Side-chain swaps in an antibody against 7,8-dihydroneopterin aldolase

The target is bacterial 7,8-dihydroneopterin aldolase: MGIITVSGIKLYAYHGCMQEEAKIGSDYEVDIMIESDLSKAAMSDNLKQTVDYVAVNKIVTEEMAIRSNLLEHVVQRIIAKLTNNHPEIVFMEVSVAKLNPPINGNVNRVVVTEFFEKPLDDLQ

The starting antibody Fv, with heavy chain (HC) and light chain (LC) each numbered sequentially, is: VH: QVQLVQSGAEVKKPGSSVKVSCKASGGSFSSYSLSWVRQAPGQGLEWMGRIFPRSGTTNYAQKFQGRVTITADKSTSTAYMELSSLRSEDTAVYYCARGKGVVKGGLYITTMYVWGQGTAVTVSS VL: DIQMTQSPSSLSASVGDRVTITCRASQSIYEYLSWYQQKPGKAPKLLIYAADSLESGVPSRFSGSGSGTDFTLTITSLQPEDFATYYCQQNLTTPLTFGQGTKVEIK

Modelled complex:
């Protein structure tokens, strides 16, 4: 098993339900941890590349550029695209943080975290 | 096949706490979210919260924030839901349910695909 | 919180009938919707996930459709064992709210 952690991907994006969020935007930080099954890659001999941080950063950047009302939807799109492009991924944690959110009170960040696990049937 | 077996029925007095267990078998415990859902007599389903056992991350419905604590013990493949400051309106059947996720149409979509048998909790004086 | 409103609250139908149950979300939930069946005294059972995907082992007479805010569960030929209460649930954002339920009674 191989583990890749990509921390502190900093982005500017326009997510949120409020019109001001769509116009002004916010700073975001994305953290991703990926576990890959390298034994299947070695056995198949067909895999041209393993998951690397350049590929992760590109997908995150692309999905974060597509505005969404809810961060949960963005997280689910990131998970779907990474797992579709990289079938060797068996587990993933994705966190998207909106920095300095427009919420009453002094809140530094709002974080949405979701997990992927490859279905048992697919792990064979 | 994943199975969820919950602890037995309980009768509690107002102001006390209850802790319901949910033991998973037949699959990886740490790899899936686990939710708690309750159903008062003759009423619908009410989502209370969930835990991701791998990370220990929890989410609670605001209604239960401060009264509910969801925990998991990976060594025993058991999740727990503790509800404090019980009132008569907390009388319900409490279910645990295990999540799964699927990729469909460019989306990662989760659902609750396996449910425990339920635990009846009665709060009365 | 996203509110889920089911219609009707209850219905009676004969064996062989086509039954349609609707579920409306208070805001778009895309395809993040599940349907559950619950028989008296039993835990809920997953029927449909991702709005229109049939769970393994569920009879093909059950189908789901919709996206965004409006969703439908259809039973194309009602059977005696379909007597139950049906719930929709949004799976997009916590709290993962349920509809109030639709009770299907067999005449």
């Amino acid at each position: 098993m191989g583990i890749i952690t990509v921390s502190g991907i900093k982005l500017y994006a326009y997510h949120g339900c409020m019109q001001e969020e769509a116009k002004i935007g916010s700073d975001y930080e994305v953290d991703i941890m990926i576990e890959s099954d390298l034994s299947k890659a070695a056995m198949s001999d067909n895999l041209k590349q393993t998951v690397d941080y350049v590929a992760v950063n590109k997908i995150v950047t692309e999905e974060m550029a597509i505005r969404s009302n809810l961060l949960e939807h963005v997280v689910q799109r990131i998970i779907a695209k990474l797992t579709n492009n990289h079938p060797e991924i068996v587990f993933m944690e994705v966190s998207v943080a909106k920095l300095n959110p427009p919420i009453n009170g002094n809140v530094n960040r709002v974080v949405v975290t979701e997990f992927f696990e490859k279905p048992l049937d697919d792990l064979q | 096949q994943v199975q969820l077996v919950q602890s037995g029925a309980e009768v509690k007095k107002p102001g006390s706490s209850v802790k319901v267990s949910c033991k998973a078998s037949g699959g990886s415990f740490s790899s899936y979210s686990l939710s708690w859902v309750r159903q008062a007599p003759g009423q619908g389903l009410e989502w209370m919260g969930r835990i991701f056992p791998r990370s220990g991350t929890t989410n609670y419905a605001q209604k239960f924030q401060g009264r509910v604590t969801i925990t998991a013990d990976k060594s025993t493949s058991t999740a727990y839901m503790e509800l404090s400051s019980l009132r008569s309106e907390d009388t319900a059947v409490y279910y645990c349910a295990r999540g799964k996720g699927v990729v469909k149409g460019g989306l990662y979509i989760t659902t609750m695909y396996v449910w425990g048998q339920g635990t009846a909790v009665t709060v009365s004086s | 919180d996203i509110q889920m409103t089911q219609s009707p609250s209850s219905l009676s139908a004969s064996v062989g009938d086509r039954v349609t149950i609707t579920c409306r979300a208070s805001q778009s939930i895309y395809e993040y919707l599940s349907w559950y069946q619950q028989k008296p005294g039993k835990a809920p059972k997953l029927l449909i996930y991702a709005a229109d995907s049939l769970e393994s082992g569920v009879p093909s007479r059950f189908s789901g459709s919709g996206s965004g805010t409006d969703f439908t569960l259809t039973i194309t030929s009602l059977q005696p064992e379909d007597f139950a209460t049906y719930y929709c649930q949004q799976n997009l954002t916590t709290p993962l709210t349920f509809g109030q339920g639709t009770k299907v009674e067999i005449k």

Every structure and outcome here is computed, and none is measured.

The first mutant, HC Y108F, underperforms in silico. Tyr108 in CDR-H3 lies against target Gln76, Ile79, Ala80 and Phe116, with a main-chain hydrogen bond to Gln76. Phenylalanine removes only the hydroxyl, yet the complex can no longer be modelled reliably. The old contacts don't explain that sensitivity.

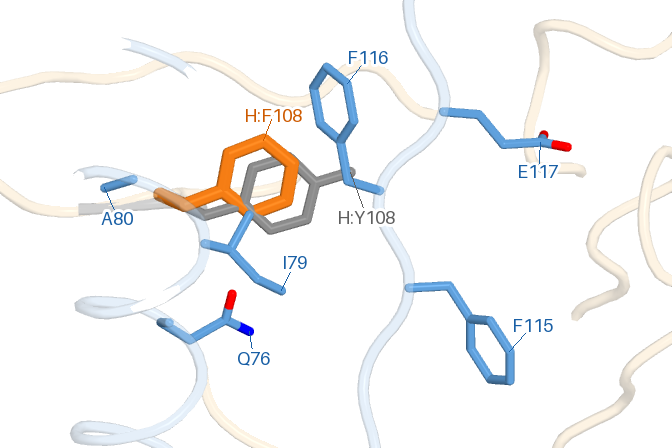
HC Y108F near target Gln76, Ile79, Ala80 and Phe116, with the old side chain gray, the new one orange and target residues blue. The close-ups each come from a single predicted structure, whose polar contacts are dashed; the description keeps to bonds found in a majority of the models.

With LC Y30E, predicted binding is reduced. This CDR-L1 tyrosine rests on target His73, and with glutamate the antibody finds no convincing placement. A flexible, charged side chain is probably a poor substitute for a ring against the histidine.

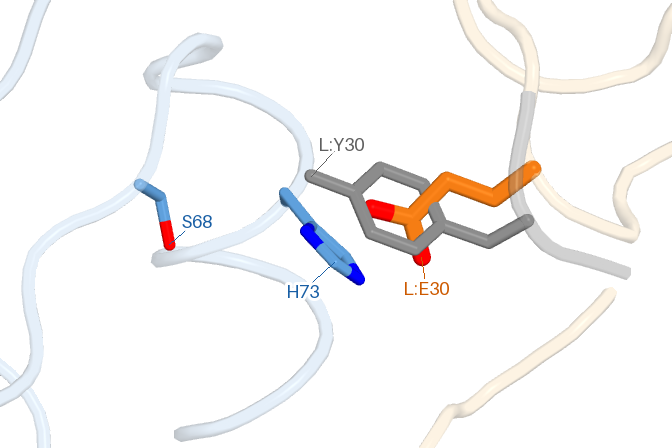
LC Y30E beside target Ser68 and His73.

HC S55T outperforms the starting antibody in silico. Ser55 in CDR-H2 only grazes target Phe115, whereas threonine sits firmly against it. The added methyl group plausibly fills a little space beside the aromatic ring while keeping the hydroxyl. This mutant becomes the working design.

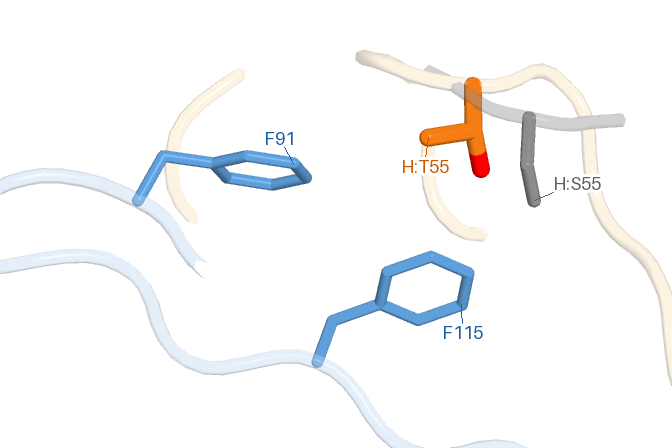
HC S55T beside target Phe91 and Phe115.

Pairing HC Y108R with LC Y32H sharply reduces predicted binding. LC Tyr32 hydrogen-bonds to target His73 and leans on Gln76, which HC Tyr108 also holds. Both swaps thus disturb the same helix, and no dependable model of the complex emerges. Their separate shares can't be judged from this pair.

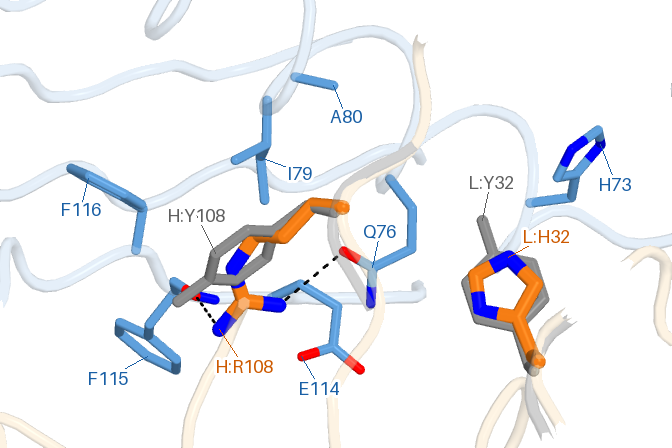
HC Y108R and LC Y32H near target His73, Gln76, Ile79, Ala80 and Phe116.

Predicted binding is improved by HC S33Y with HC V103I. Ser33 in CDR-H1 has no lasting contact, but tyrosine is long enough to hydrogen-bond to target Glu114, already the salt-bridge partner of HC Arg50. HC Phe52 also gains contact with target Phe91. In CDR-H3, Val103 sits against target Ala80, while isoleucine only brushes Ala80 and Thr83. The contacts point toward the tyrosine, though neither swap is tested alone. Both enter the working design.

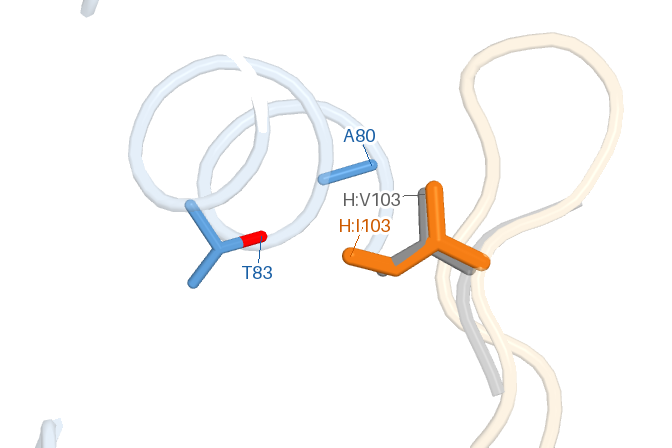
HC V103I beside target Ala80 and Thr83.

The mutant carrying HC Y108F and LC Y30F underperforms badly in silico. This time Phe108 can be placed, covering target Gln76, Ile79, Ala80 and Phe116, but the main-chain bond to Gln76 is gone. Phenylalanine has the same backbone atoms, so that loss suggests a shifted loop. LC Phe30 stays on target His73 but lacks the hydrogen bond that Tyr30 makes to the Asn69 backbone in the working design. Keeping the rings is apparently not enough.

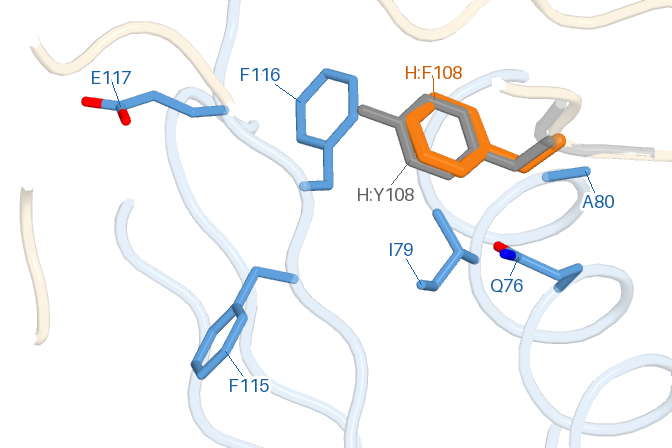
HC Y108F among target Gln76, Ile79, Ala80 and Phe116.

HC Y108P together with LC Y32E leaves predicted binding greatly reduced. The tyrosines' hydrogen bonds to target Gln76 and His73 are at stake again, and the antibody's position becomes uncertain. Proline has no backbone NH and constrains the loop, while glutamate offers no flat face to His73. Either could be responsible.

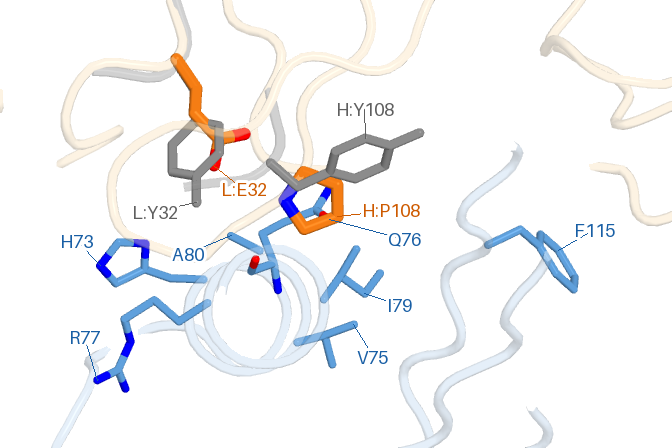
HC Y108P and LC Y32E laid onto the earlier design's pose, near target His73, Gln76, Ile79 and Ala80.

Combining HC Y32F and HC I103H improves predicted binding. Position 32 skims target Phe115 and Glu117 with either ring. The visible change is at 103, where the glancing isoleucine gives way to a histidine that lies against target Ala80 and Phe116 and hydrogen-bonds to Thr83. A polar ring seems well suited to this partly polar patch, although its effect isn't isolated. HC Tyr108 loses its packing against Gln76 but keeps the main-chain bond. The working design takes both swaps.

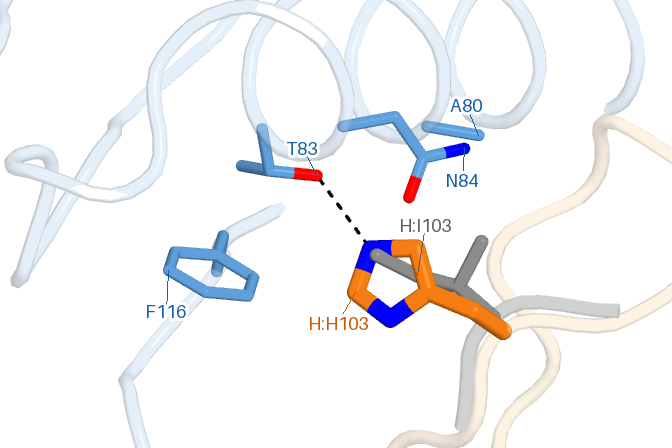
HC I103H among target Ala80, Thr83, Asn84 and Phe116.

HC S30G with LC Y30L underperforms by a wide margin in silico. HC position 30 has no persistent target contact as serine or glycine. LC Leu30 still meets target His73 but cannot bond to the Asn69 backbone. Its neighbors suffer too: LC Tyr32 loses its hydrogen bond to His73, and HC Leu107 comes away from target His73 and Arg77. I suspect LC Tyr30 helps organize this cluster, though the glycine could contribute by loosening CDR-H1.

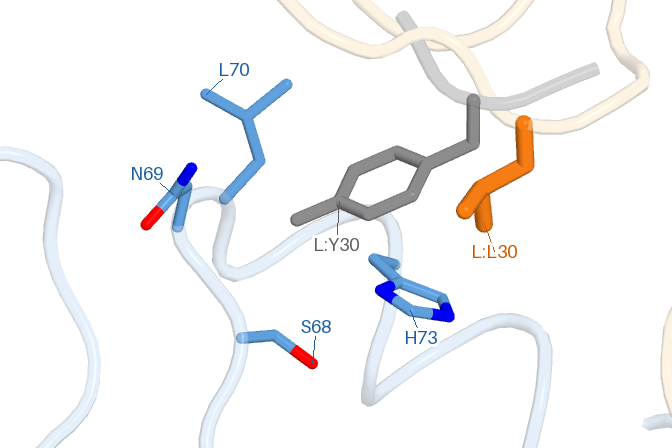
LC Y30L near target Ser68, Asn69, Leu70 and His73.

After HC F32N, predicted binding is essentially unchanged. Phe32 only skims target Phe115 and Glu117, and asparagine makes no regular contact. HC Arg54 gains packing against Glu117, while HC Tyr33 and Phe52 lose theirs against target Phe115 and Phe91, respectively. A ring at this position looks dispensable, but the working design keeps Phe32.

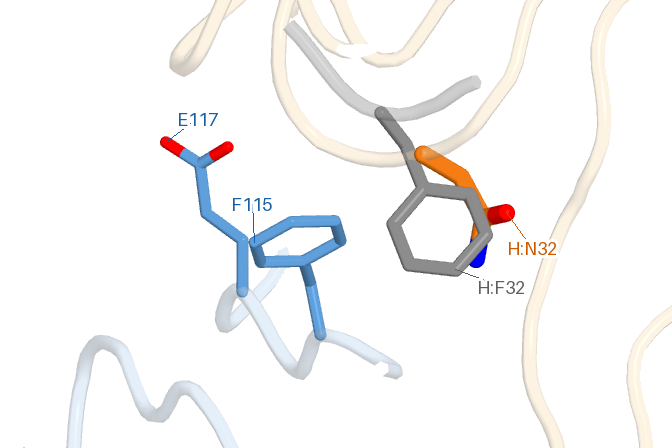
HC F32N near target Phe115 and Glu117.

On its own, HC Y108R strongly reduces predicted binding. Tyrosine's contacts with target Ile79, Ala80 and Phe116 and its main-chain bond to Gln76 give way to a complex that can't be placed with any certainty. A charged guanidinium is likely a poor match for this largely nonpolar patch. The arginine is therefore damaging even without the LC swap that accompanied it earlier.

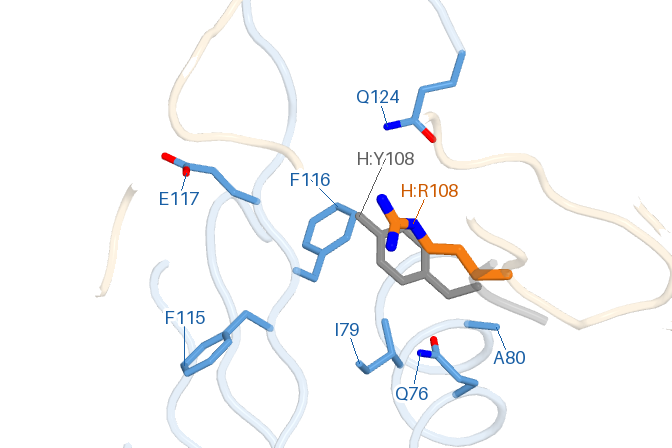
HC Y108R near target Gln76, Ile79, Ala80 and Phe116.

The mutant with HC S31N and HC F52H performs about as well as the working design in silico. Ser31 hydrogen-bonds to target Glu117, which asparagine merely brushes. Phe52 spans target Phe91 and Phe115, whereas histidine keeps Phe115 and trades Phe91 for Glu117. HC Phe32 and Arg54 also close in on Glu117. Gains and losses may cancel, and neither swap is kept.

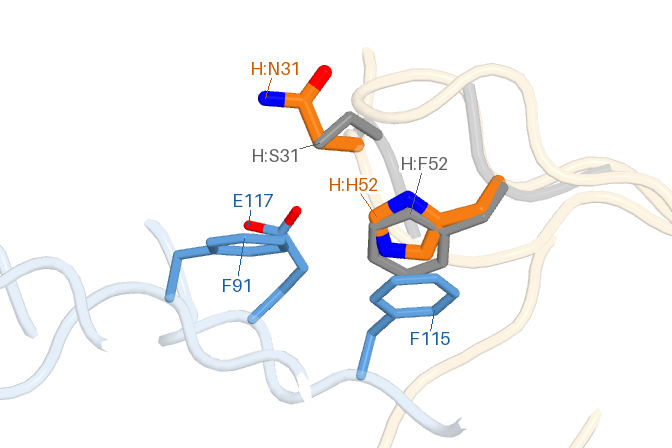
HC F52H and HC S31N near target Phe91, Phe115 and Glu117.

Predicted binding is much reduced when LC S28R is joined by LC L92D. Ser28 just reaches target Leu70, and Leu92 in CDR-L3 lies across target Leu70, Glu72 and His73. The mutant yields no trustworthy arrangement. Aspartate would put a negative charge beside Glu72, which may repel it, but the bulky arginine could also interfere.

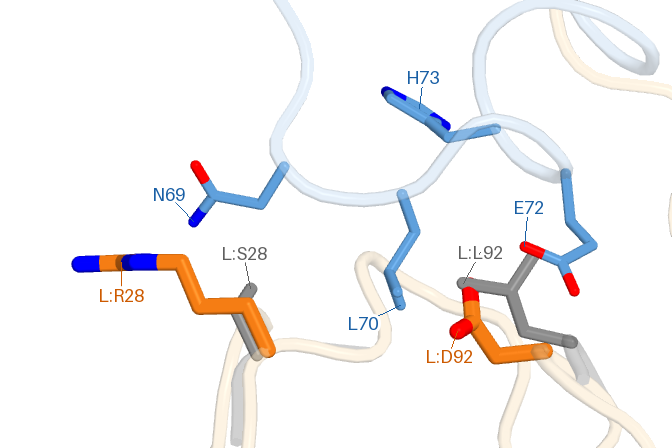
LC L92D and LC S28R laid onto the earlier design's pose, near target Asn69, Leu70, Glu72 and His73.

LC L92A leaves predicted binding about the same. Alanine keeps only light contact with target Leu70 and Glu72 and none with His73. LC Tyr30 now meets Leu70, and HC Tyr108 gains backbone hydrogen bonding to target Gln76, perhaps in compensation. Losing leucine's bulk is thus unlikely to explain the previous mutant by itself. Leu92 stays in the working design.

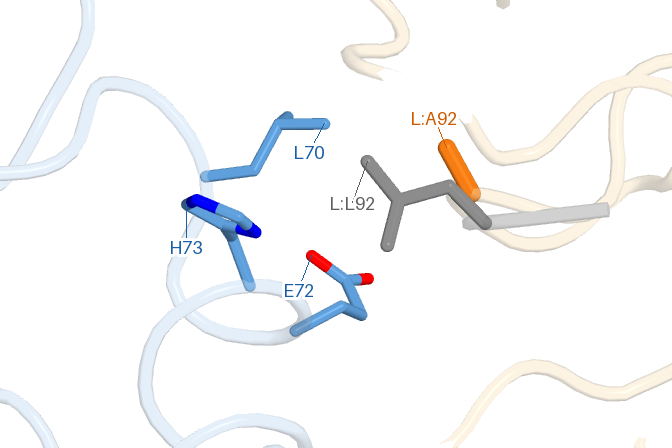
LC L92A beside target Leu70, Glu72 and His73.

HC F32R with HC Y108S underperforms heavily in silico. Where Phe32 made only light contact, arginine hydrogen-bonds to the backbone of target Glu117, and HC Ser31 settles against that residue too. Ser108, however, retains just target Ile79 and Ala80, giving up Phe116 and the main-chain bond to Gln76, while HC Leu107 leaves target Arg77. Given the other mutants at 108, the serine is the likelier cause, though the pair doesn't prove it.

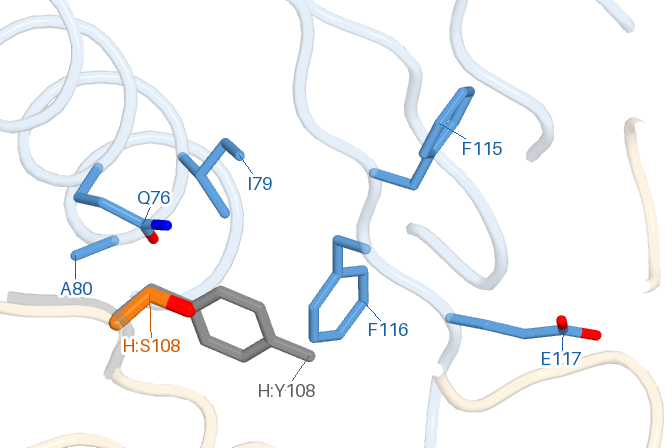
HC Y108S near target Gln76, Ile79, Ala80 and Phe116.

The best design overall carries HC Y32F, S33Y, S55T and V103H, the last reached by way of isoleucine, with the LC unaltered. It far outperforms the starting antibody in silico, and its interface is modelled with confidence.

Its sequence is: VH: QVQLVQSGAEVKKPGSSVKVSCKASGGSFSSFYLSWVRQAPGQGLEWMGRIFPRTGTTNYAQKFQGRVTITADKSTSTAYMELSSLRSEDTAVYYCARGKGVHKGGLYITTMYVWGQGTAVTVSS VL: DIQMTQSPSSLSASVGDRVTITCRASQSIYEYLSWYQQKPGKAPKLLIYAADSLESGVPSRFSGSGSGTDFTLTITSLQPEDFATYYCQQNLTTPLTFGQGTKVEIK

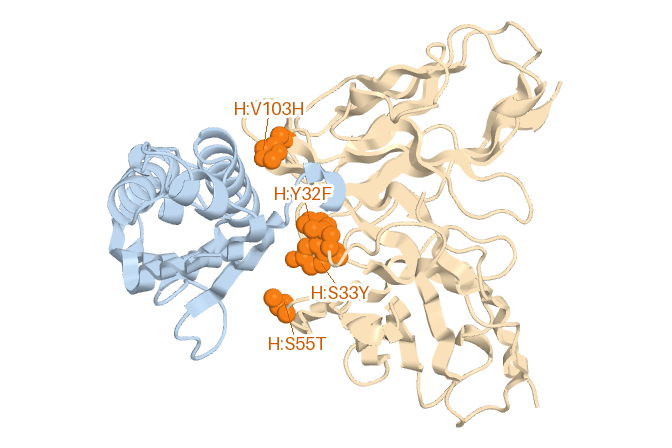
The whole final complex, with the target pale blue, the antibody pale orange and side chains that differ from the start as orange spheres.

The predictions favor an antibody that grips both the target's helix from Glu72 to Thr83 and its strand from Glu114 to Glu117. On the helix side, they favor tyrosine at HC 108, covering Ile79, Ala80 and Phe116 with its backbone bonded to Gln76, and tyrosines at LC 30 and 32, surrounding His73 and bonding to the Asn69 backbone and His73. Every mutant lacking one of these underperforms, although LC 32 is only changed alongside HC 108. A polar ring at HC 103 appears to suit Ala80, Thr83 and Phe116. HC Leu107 on His73 and Arg77, and LC Thr93 bonded to Glu72, complete this side but are untested.

On the strand side, the favored design meets the target's acids with positive charges and hydroxyls: HC Arg50 and Tyr33 for Glu114, Arg54 for Glu35 and Glu117, and Ser31 for Glu117. Target Phe91 and Phe115 take a ring at HC 52 and a threonine at HC 55, the one gain traced to a single swap. There is some latitude at HC 32 and LC 92, and for HC 31 and 52 changed together. What the predictions disfavor is replacing the helix-facing tyrosines, even conservatively, putting a charge at HC 108 or LC 30, and possibly placing an acid next to target Glu72.